Designing a Minibinder Against Amicyanin

The site considered here on amicyanin, from Actinomycetes, is made entirely of loops, where glycines and hydrophobic side chains lie among acidic and other polar groups. A helical binder of 94 residues has to fit this uneven surface and make up for the water it displaces from polar atoms. All structures and effects on binding described here come from computational prediction, not from laboratory experiments.

The target sequence is: MVAVSILTIAAGCSSEPDIDATVLISNVRFDPQEVSIPVGGTVEWQFNDGGLLHEVHADGVFDSGVNGDSTFRYTFDTPGDVEYHCSIHPYMSGTVHVG

The starting binder sequence is: QTKKEKRALVRKYKKMAKLTEKGAKKAVKMPKKKALFRIRLFKMDIKIEYYKVRDKILEDEDEENEEFLEELEEIYEEEMEILEEYEEEIEENQ

Predicted structure:
Amino acid sequence: MVAVSILTIAAGCSSEPDIDATVLISNVRFDPQEVSIPVGGTVEWQFNDGGLLHEVHADGVFDSGVNGDSTFRYTFDTPGDVEYHCSIHPYMSGTVHVG
Amino acid sequence: QTKKEKRALVRKYKKMAKLTEKGAKKAVKMPKKKALFRIRLFKMDIKIEYYKVRDKILEDEDEENEEFLEELEEIYEEEMEILEEYEEEIEENQ
Repeated sequence: MVAVSILTIAAGCSSEPDIDATVLISNVRFDPQEVSIPVGGTVEWQFNDGGLLHEVHADGVFDSGVNGDSTFRYTFDTPGDVEYHCSIHPYMSGTVHVG
Repeated sequence: QTKKEKRALVRKYKKMAKLTEKGAKKAVKMPKKKALFRIRLFKMDIKIEYYKVRDKILEDEDEENEEFLEELEEIYEEEMEILEEYEEEIEENQ
């Protein structure tokens, strides 16, 4: 019997893209509320609000889904401003300036 | 929606409820004003998510929806009761 298990440890794929900006979700806020990145840049949101649930949602662009203890990343390929919000907490919003 | 997808919605809600319960247990140890603020936010989170999941399950008419809705409501009621007990504990202390 010859079974060849192809192990995909060949790390030709980066598991962590370069992060151009980090937004902390804590105290019912996006911190910083506004970030600026180059076209092609990646933003990481970190859900760390003591178990409170949040969502990073830009209508028609992205939606992290509801999370409480994870991270969410998005890479912006179009110049311009992208506004986003938390659908659970109506006062929480932020902006990514691309370009 | 499949039966598998509806079950996944209920399981995700249960996971979120347990996360909020864990966070609420930590919040009870905070100063009274901050602890009450956070407990009330946890209650709002659980309530908002309950109705979102309930409405998602109800997007189609299926006799089996009642099974999922009953399980969802049980999770909601149990977690809300726990959060209300924490709220009372905070109000009685300090």

The binder meets the site with helices 1 and 2. Each round mutates the current lead, meaning the best design so far. Residues belong to the binder unless marked as the target's.

Does the variant with L19->V, R38->H and F42->V show enhanced predicted affinity over the starting design? No, it is greatly diminished. In the starting design, L19 on helix 1 rests against target G51, G68 and D69. On helix 2, R38 forms a salt bridge and a backbone hydrogen bond with target D49, while F42 covers target G51 and L52. The variant cannot be placed reliably, and the blame cannot be assigned to one mutation.

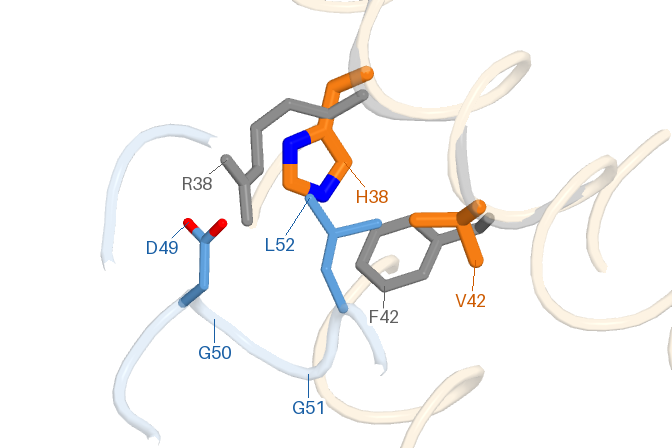
R38->H and F42->V are overlaid on the earlier pose near target D49, G51 and L52, with old side chains gray, new ones orange and target residues blue. Throughout, dashed lines are the polar contacts of just the one model drawn; some don't hold up in repeat predictions, and the text doesn't count them.

Relative to the current lead, would K12->I, F42->K and D45->I be expected to raise or lower binding? Lower it sharply, most likely. In the lead, K12 only grazes target V66, but D45 on helix 2 hydrogen bonds to target H89 and the backbone of target L53. An isoleucine side chain cannot make those bonds, and lysine at 42 brings charge to a nonpolar contact. Either could explain why no convincing complex emerges.

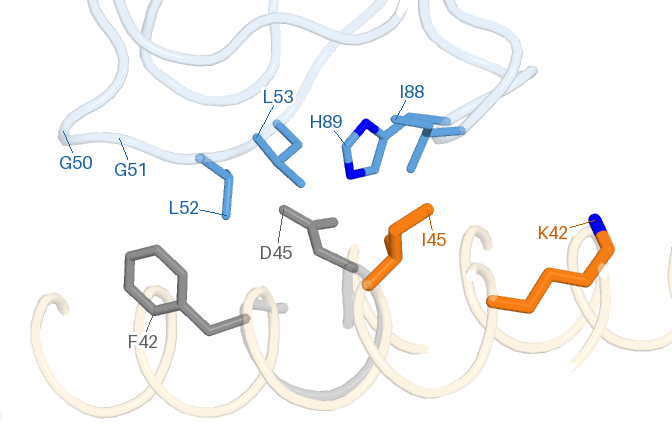
D45->I and F42->K are shown with target G51, L52, L53 and H89.

How does modelled binding shift, if at all, with M16->Y, R38->N and M44->I? It shifts far downward, leaving no dependable pose. M16 on helix 1 normally lies against target L53 and V66, while M44 just brushes target I88 and H89. Tyrosine may fit poorly, or asparagine may fall short of target D49, but this round cannot separate the effects.

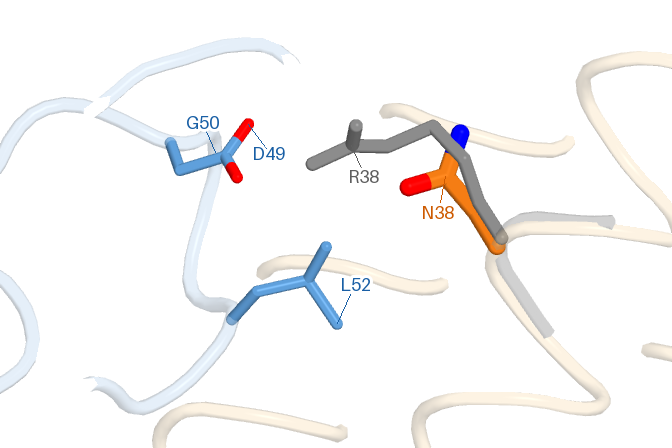
R38->N is overlaid on the earlier pose beside target D49, G50 and L52.

Do L19->K, R38->L and D45->L enhance predicted affinity? No, it falls steeply, and the binder's placement becomes uncertain. The leucines cannot reproduce the hydrogen bonds to target D49, L53 and H89, which suggests that hydrophobic bulk is a poor substitute there, although the lysine may also contribute.

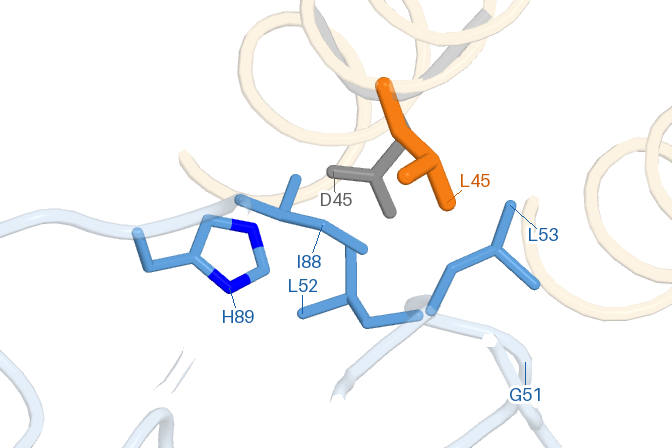
D45->L is overlaid on the earlier pose near target L53, I88 and H89.

Would A24->L, F42->K and I48->F be expected to raise or lower binding? Lower it greatly, with no trustworthy pose remaining. In the lead, A24 makes no lasting target contact and I48 only skims target I88. That casts suspicion on lysine beside target G51 and L52, though the two enlarged side chains could also cause crowding.

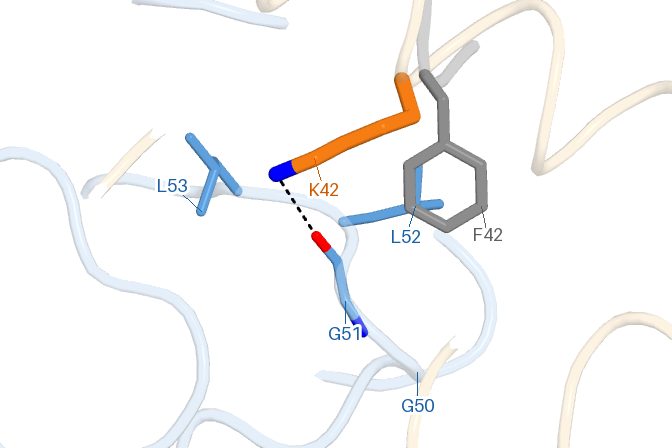
F42->K is shown with target G50, G51, L52 and L53.

Which way, if any, does computed binding move with K52->R? It moves upward, and this variant becomes the current lead. Position 52 on helix 2 keeps its salt bridge with target E55, and F42 gains contact with target G50. Arginine's broad, flat charged group may pair with the carboxylate more favorably than lysine's amine does.

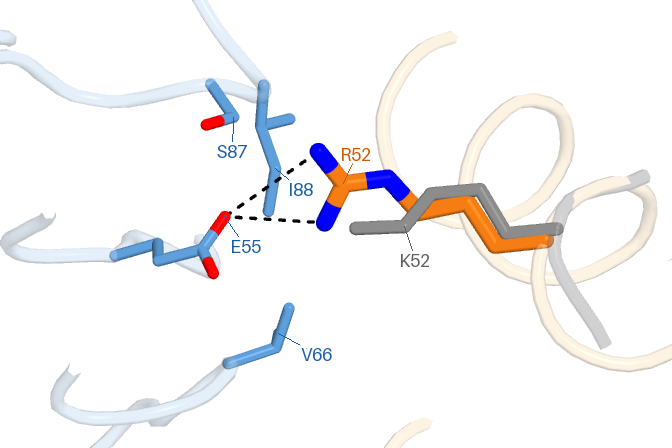
K52->R is shown with target E55, V66, S87 and I88.

Does the L19->A variant show enhanced predicted affinity over the current lead? No, it is diminished. Alanine gives up leucine's packing against target G51, G68 and D69. Elsewhere, F42 loses target G50 and E49 loses target V66. Glycines leave their backbone exposed, and covering it seems to take a longer side chain.

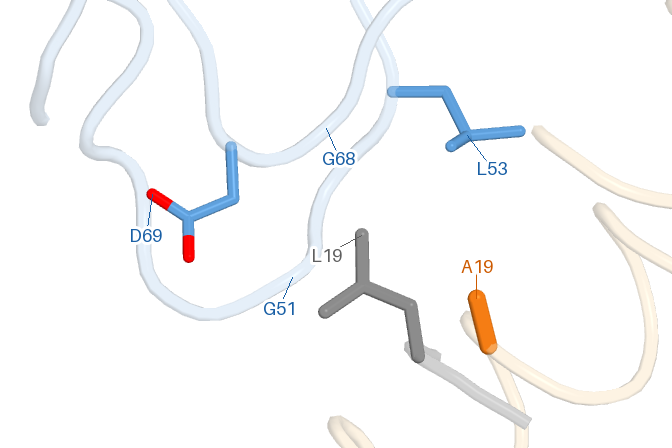
L19->A is shown with target G51, G68 and D69.

Would L19->K with F37->A be expected to strengthen or weaken binding? Weaken it severely, most likely, and no reliable complex is found. F37 has no regular contact with the target, so the likelier cause is lysine disturbing the packing at target G51 and G68, despite the acidic target D69 nearby. An effect of alanine on the binder itself remains possible.

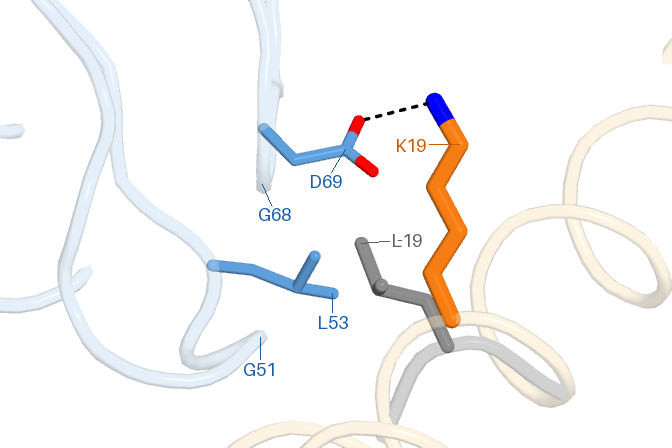
L19->K is shown with target G51, L53, G68 and D69.

How does predicted binding respond to L19->I, T20->V and E49->L? It shifts strongly upward, and all three mutations enter the current lead. The partners stay the same: position 19 meets target G51, G68 and D69, position 20 meets target L53, and position 49 meets target V66. Removing a hydroxyl and a carboxylate from beside hydrophobic target residues plausibly makes burial easier, but no single mutation can be credited.

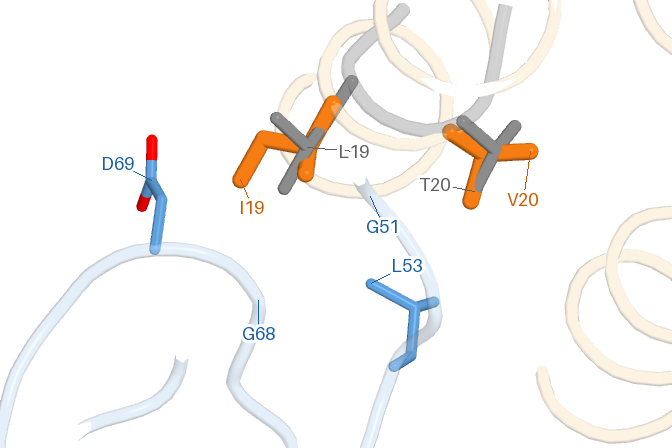
L19->I and T20->V are shown with target G51, L53, G68 and D69.

Is modelled affinity enhanced by F42->V with D45->L? No, it is much diminished, and the variant has no clear docking position. Valine may be too short to replace phenylalanine over target G50, G51 and L52, while leucine forfeits the hydrogen bonds to target L53 and H89.

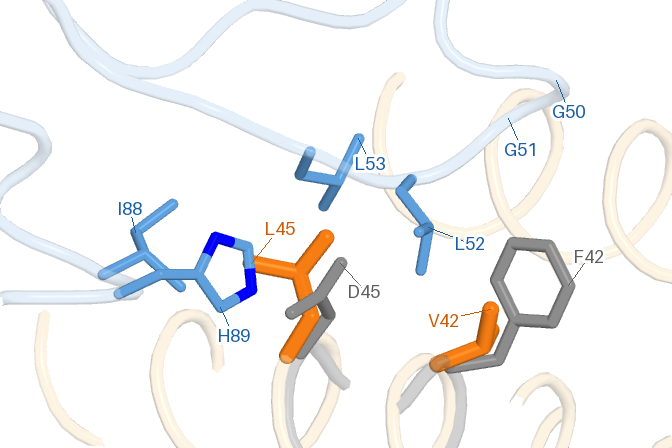
D45->L and F42->V are overlaid on the earlier pose near target G51, L52, L53 and H89.

Relative to the current lead, would F37->N with F42->L be expected to raise or lower binding? Raise it, most likely, and both are carried forward. Position 37 makes no steady contact before or after, and L42 keeps target G51 and L52 while releasing target G50. R38 trades both its salt bridge and its hydrogen bond with target D49 for a hydrogen bond to the backbone of target G50. Leucine may let the loop settle differently, but the contacts do not clearly explain the gain.

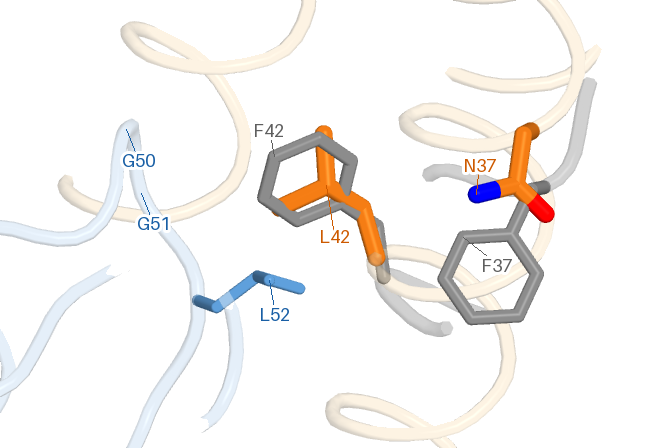
F42->L and F37->N are shown with target G50, G51 and L52.

How does computed binding shift, if at all, with K12->F and D45->Y? It drops a long way, and no credible pose is found. In the current lead, K12 hydrogen bonds to the backbone of target V66, so both mutations replace hydrogen bonding residues with bulky rings. Lost bonds and crowding are both plausible causes.

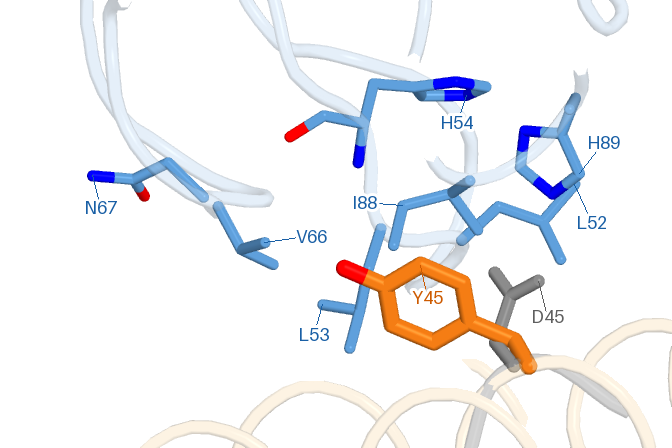
D45->Y is overlaid on the earlier pose near target L53, V66 and H89.

Does the I19->S variant show enhanced predicted affinity? No, it is diminished. Isoleucine covers target G51, G68 and D69, whereas serine hardly reaches the two glycines. Like the alanine result, this points to a need for nonpolar bulk here.

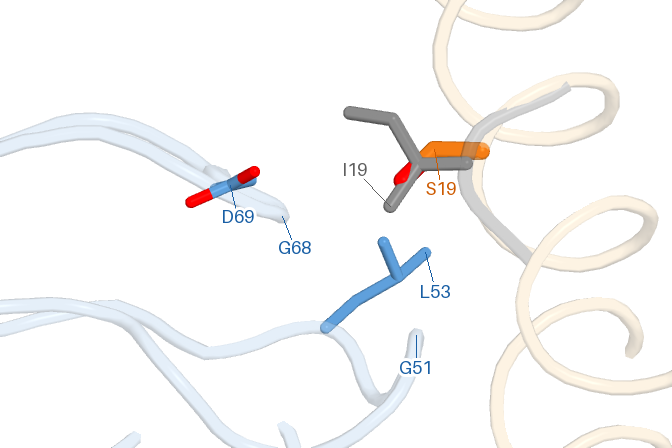
I19->S is shown with target G51, G68 and D69.

Would R38->M be expected to raise or lower binding? Lower it, most likely. Methionine preserves the packing against target L52 but loses the hydrogen bond to target G50, suggesting that arginine's polar tip contributes.

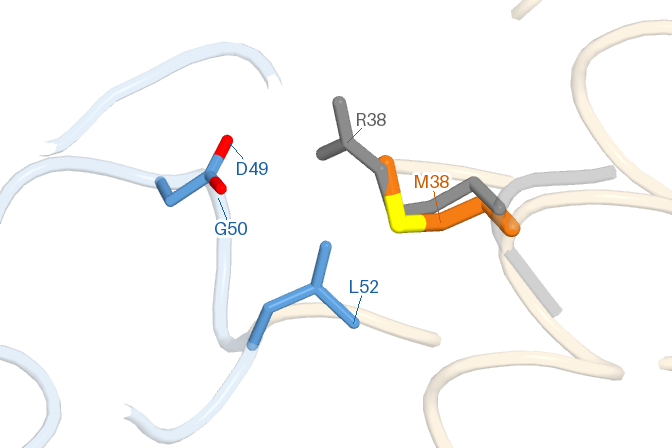
R38->M is shown with target D49, G50 and L52.

What happens to modelled binding with R38->I and D45->F? It shifts steeply downward, and the binder cannot be positioned with confidence. Neither new side chain can hydrogen bond, so the links to target G50, L53 and H89 are presumably lost together.

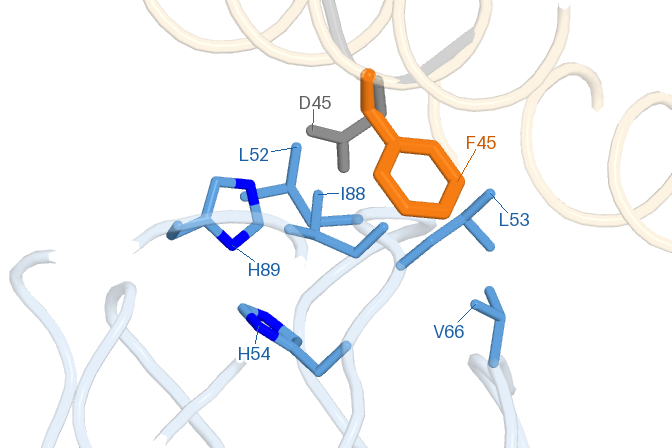
D45->F is overlaid on the earlier pose near target L53, I88 and H89.

Does R38->S enhance predicted affinity over the current lead? No, it is greatly diminished. Serine loses both the bond to target G50 and the packing against target L52. On helix 1, K12 also loses its bond to target V66, and M16 its contact with target N67. The milder loss with methionine suggests that length matters here as well as hydrogen bonding.

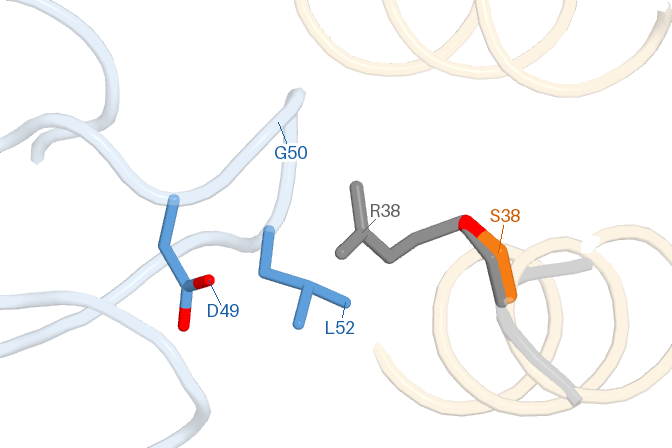
R38->S is shown with target D49, G50 and L52.

Would R38->E with L49->V be expected to strengthen or weaken binding? Weaken it, most likely. E38 only grazes target D49, G50 and L52, and its charge may be unwelcome near that aspartate. V49 exchanges firm packing against target V66 for glancing contact with target L53, V66 and I88, while M16 loses target N67. Either mutation could be responsible.

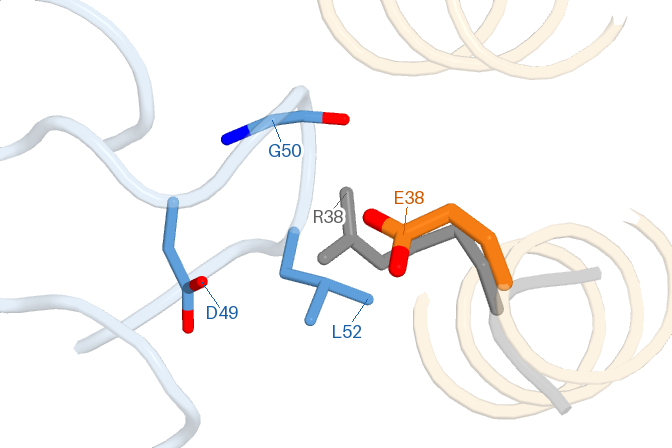
R38->E is shown with target D49, G50 and L52.

How does predicted binding shift, if at all, with E91->K? It stays about the same, and the current lead is retained. Position 91 lies on helix 3, where neither side chain engages the target. I48 loses its packing against target I88, with little apparent cost.

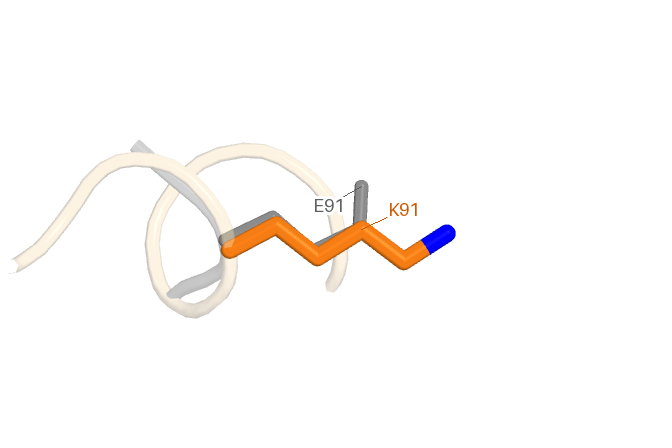
E91->K is shown, with no target residue close enough to draw.

The best design overall carries L19->I, T20->V, F37->N, F42->L, E49->L and K52->R, and is predicted to bind far better than the start.

Its sequence is: QTKKEKRALVRKYKKMAKIVEKGAKKAVKMPKKKALNRIRLLKMDIKILYYRVRDKILEDEDEENEEFLEELEEIYEEEMEILEEYEEEIEENQ

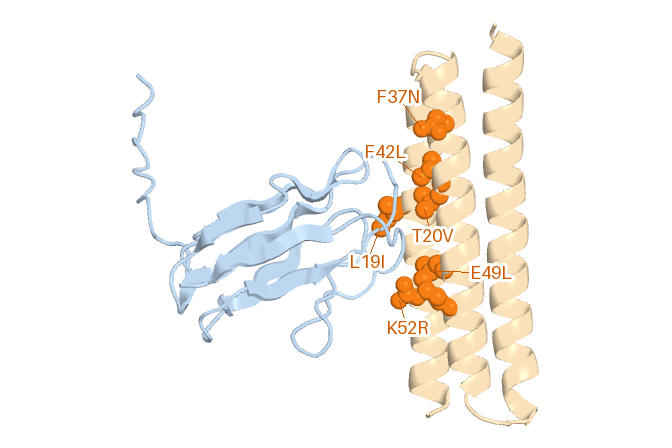
The final complex is shown with the target pale blue, the binder pale orange and side chains that differ from the start as orange spheres.

Against this target, the predictions favor medium-sized nonpolar side chains over the loops. I19 covers target G51, G68 and D69; M16, V20 and L49 cover the patch formed by target L53 and V66; and L41 and L42 meet target L52. Alongside these, they favor specific polar partners: a long hydrogen bond donor, arginine, at 38 for the backbone of target G50, and arginine over lysine at 52 for target E55. The best design also keeps K12 for the backbone of target V66, and D45 for target H89 and the backbone of target L53.

The predictions disfavor small residues at 19 and the loss of arginine at 38. They also disfavor variants with lysine at 19, lysine or valine at 42, or a hydrophobic or aromatic residue at 45, although those mutations appear only in combination with others.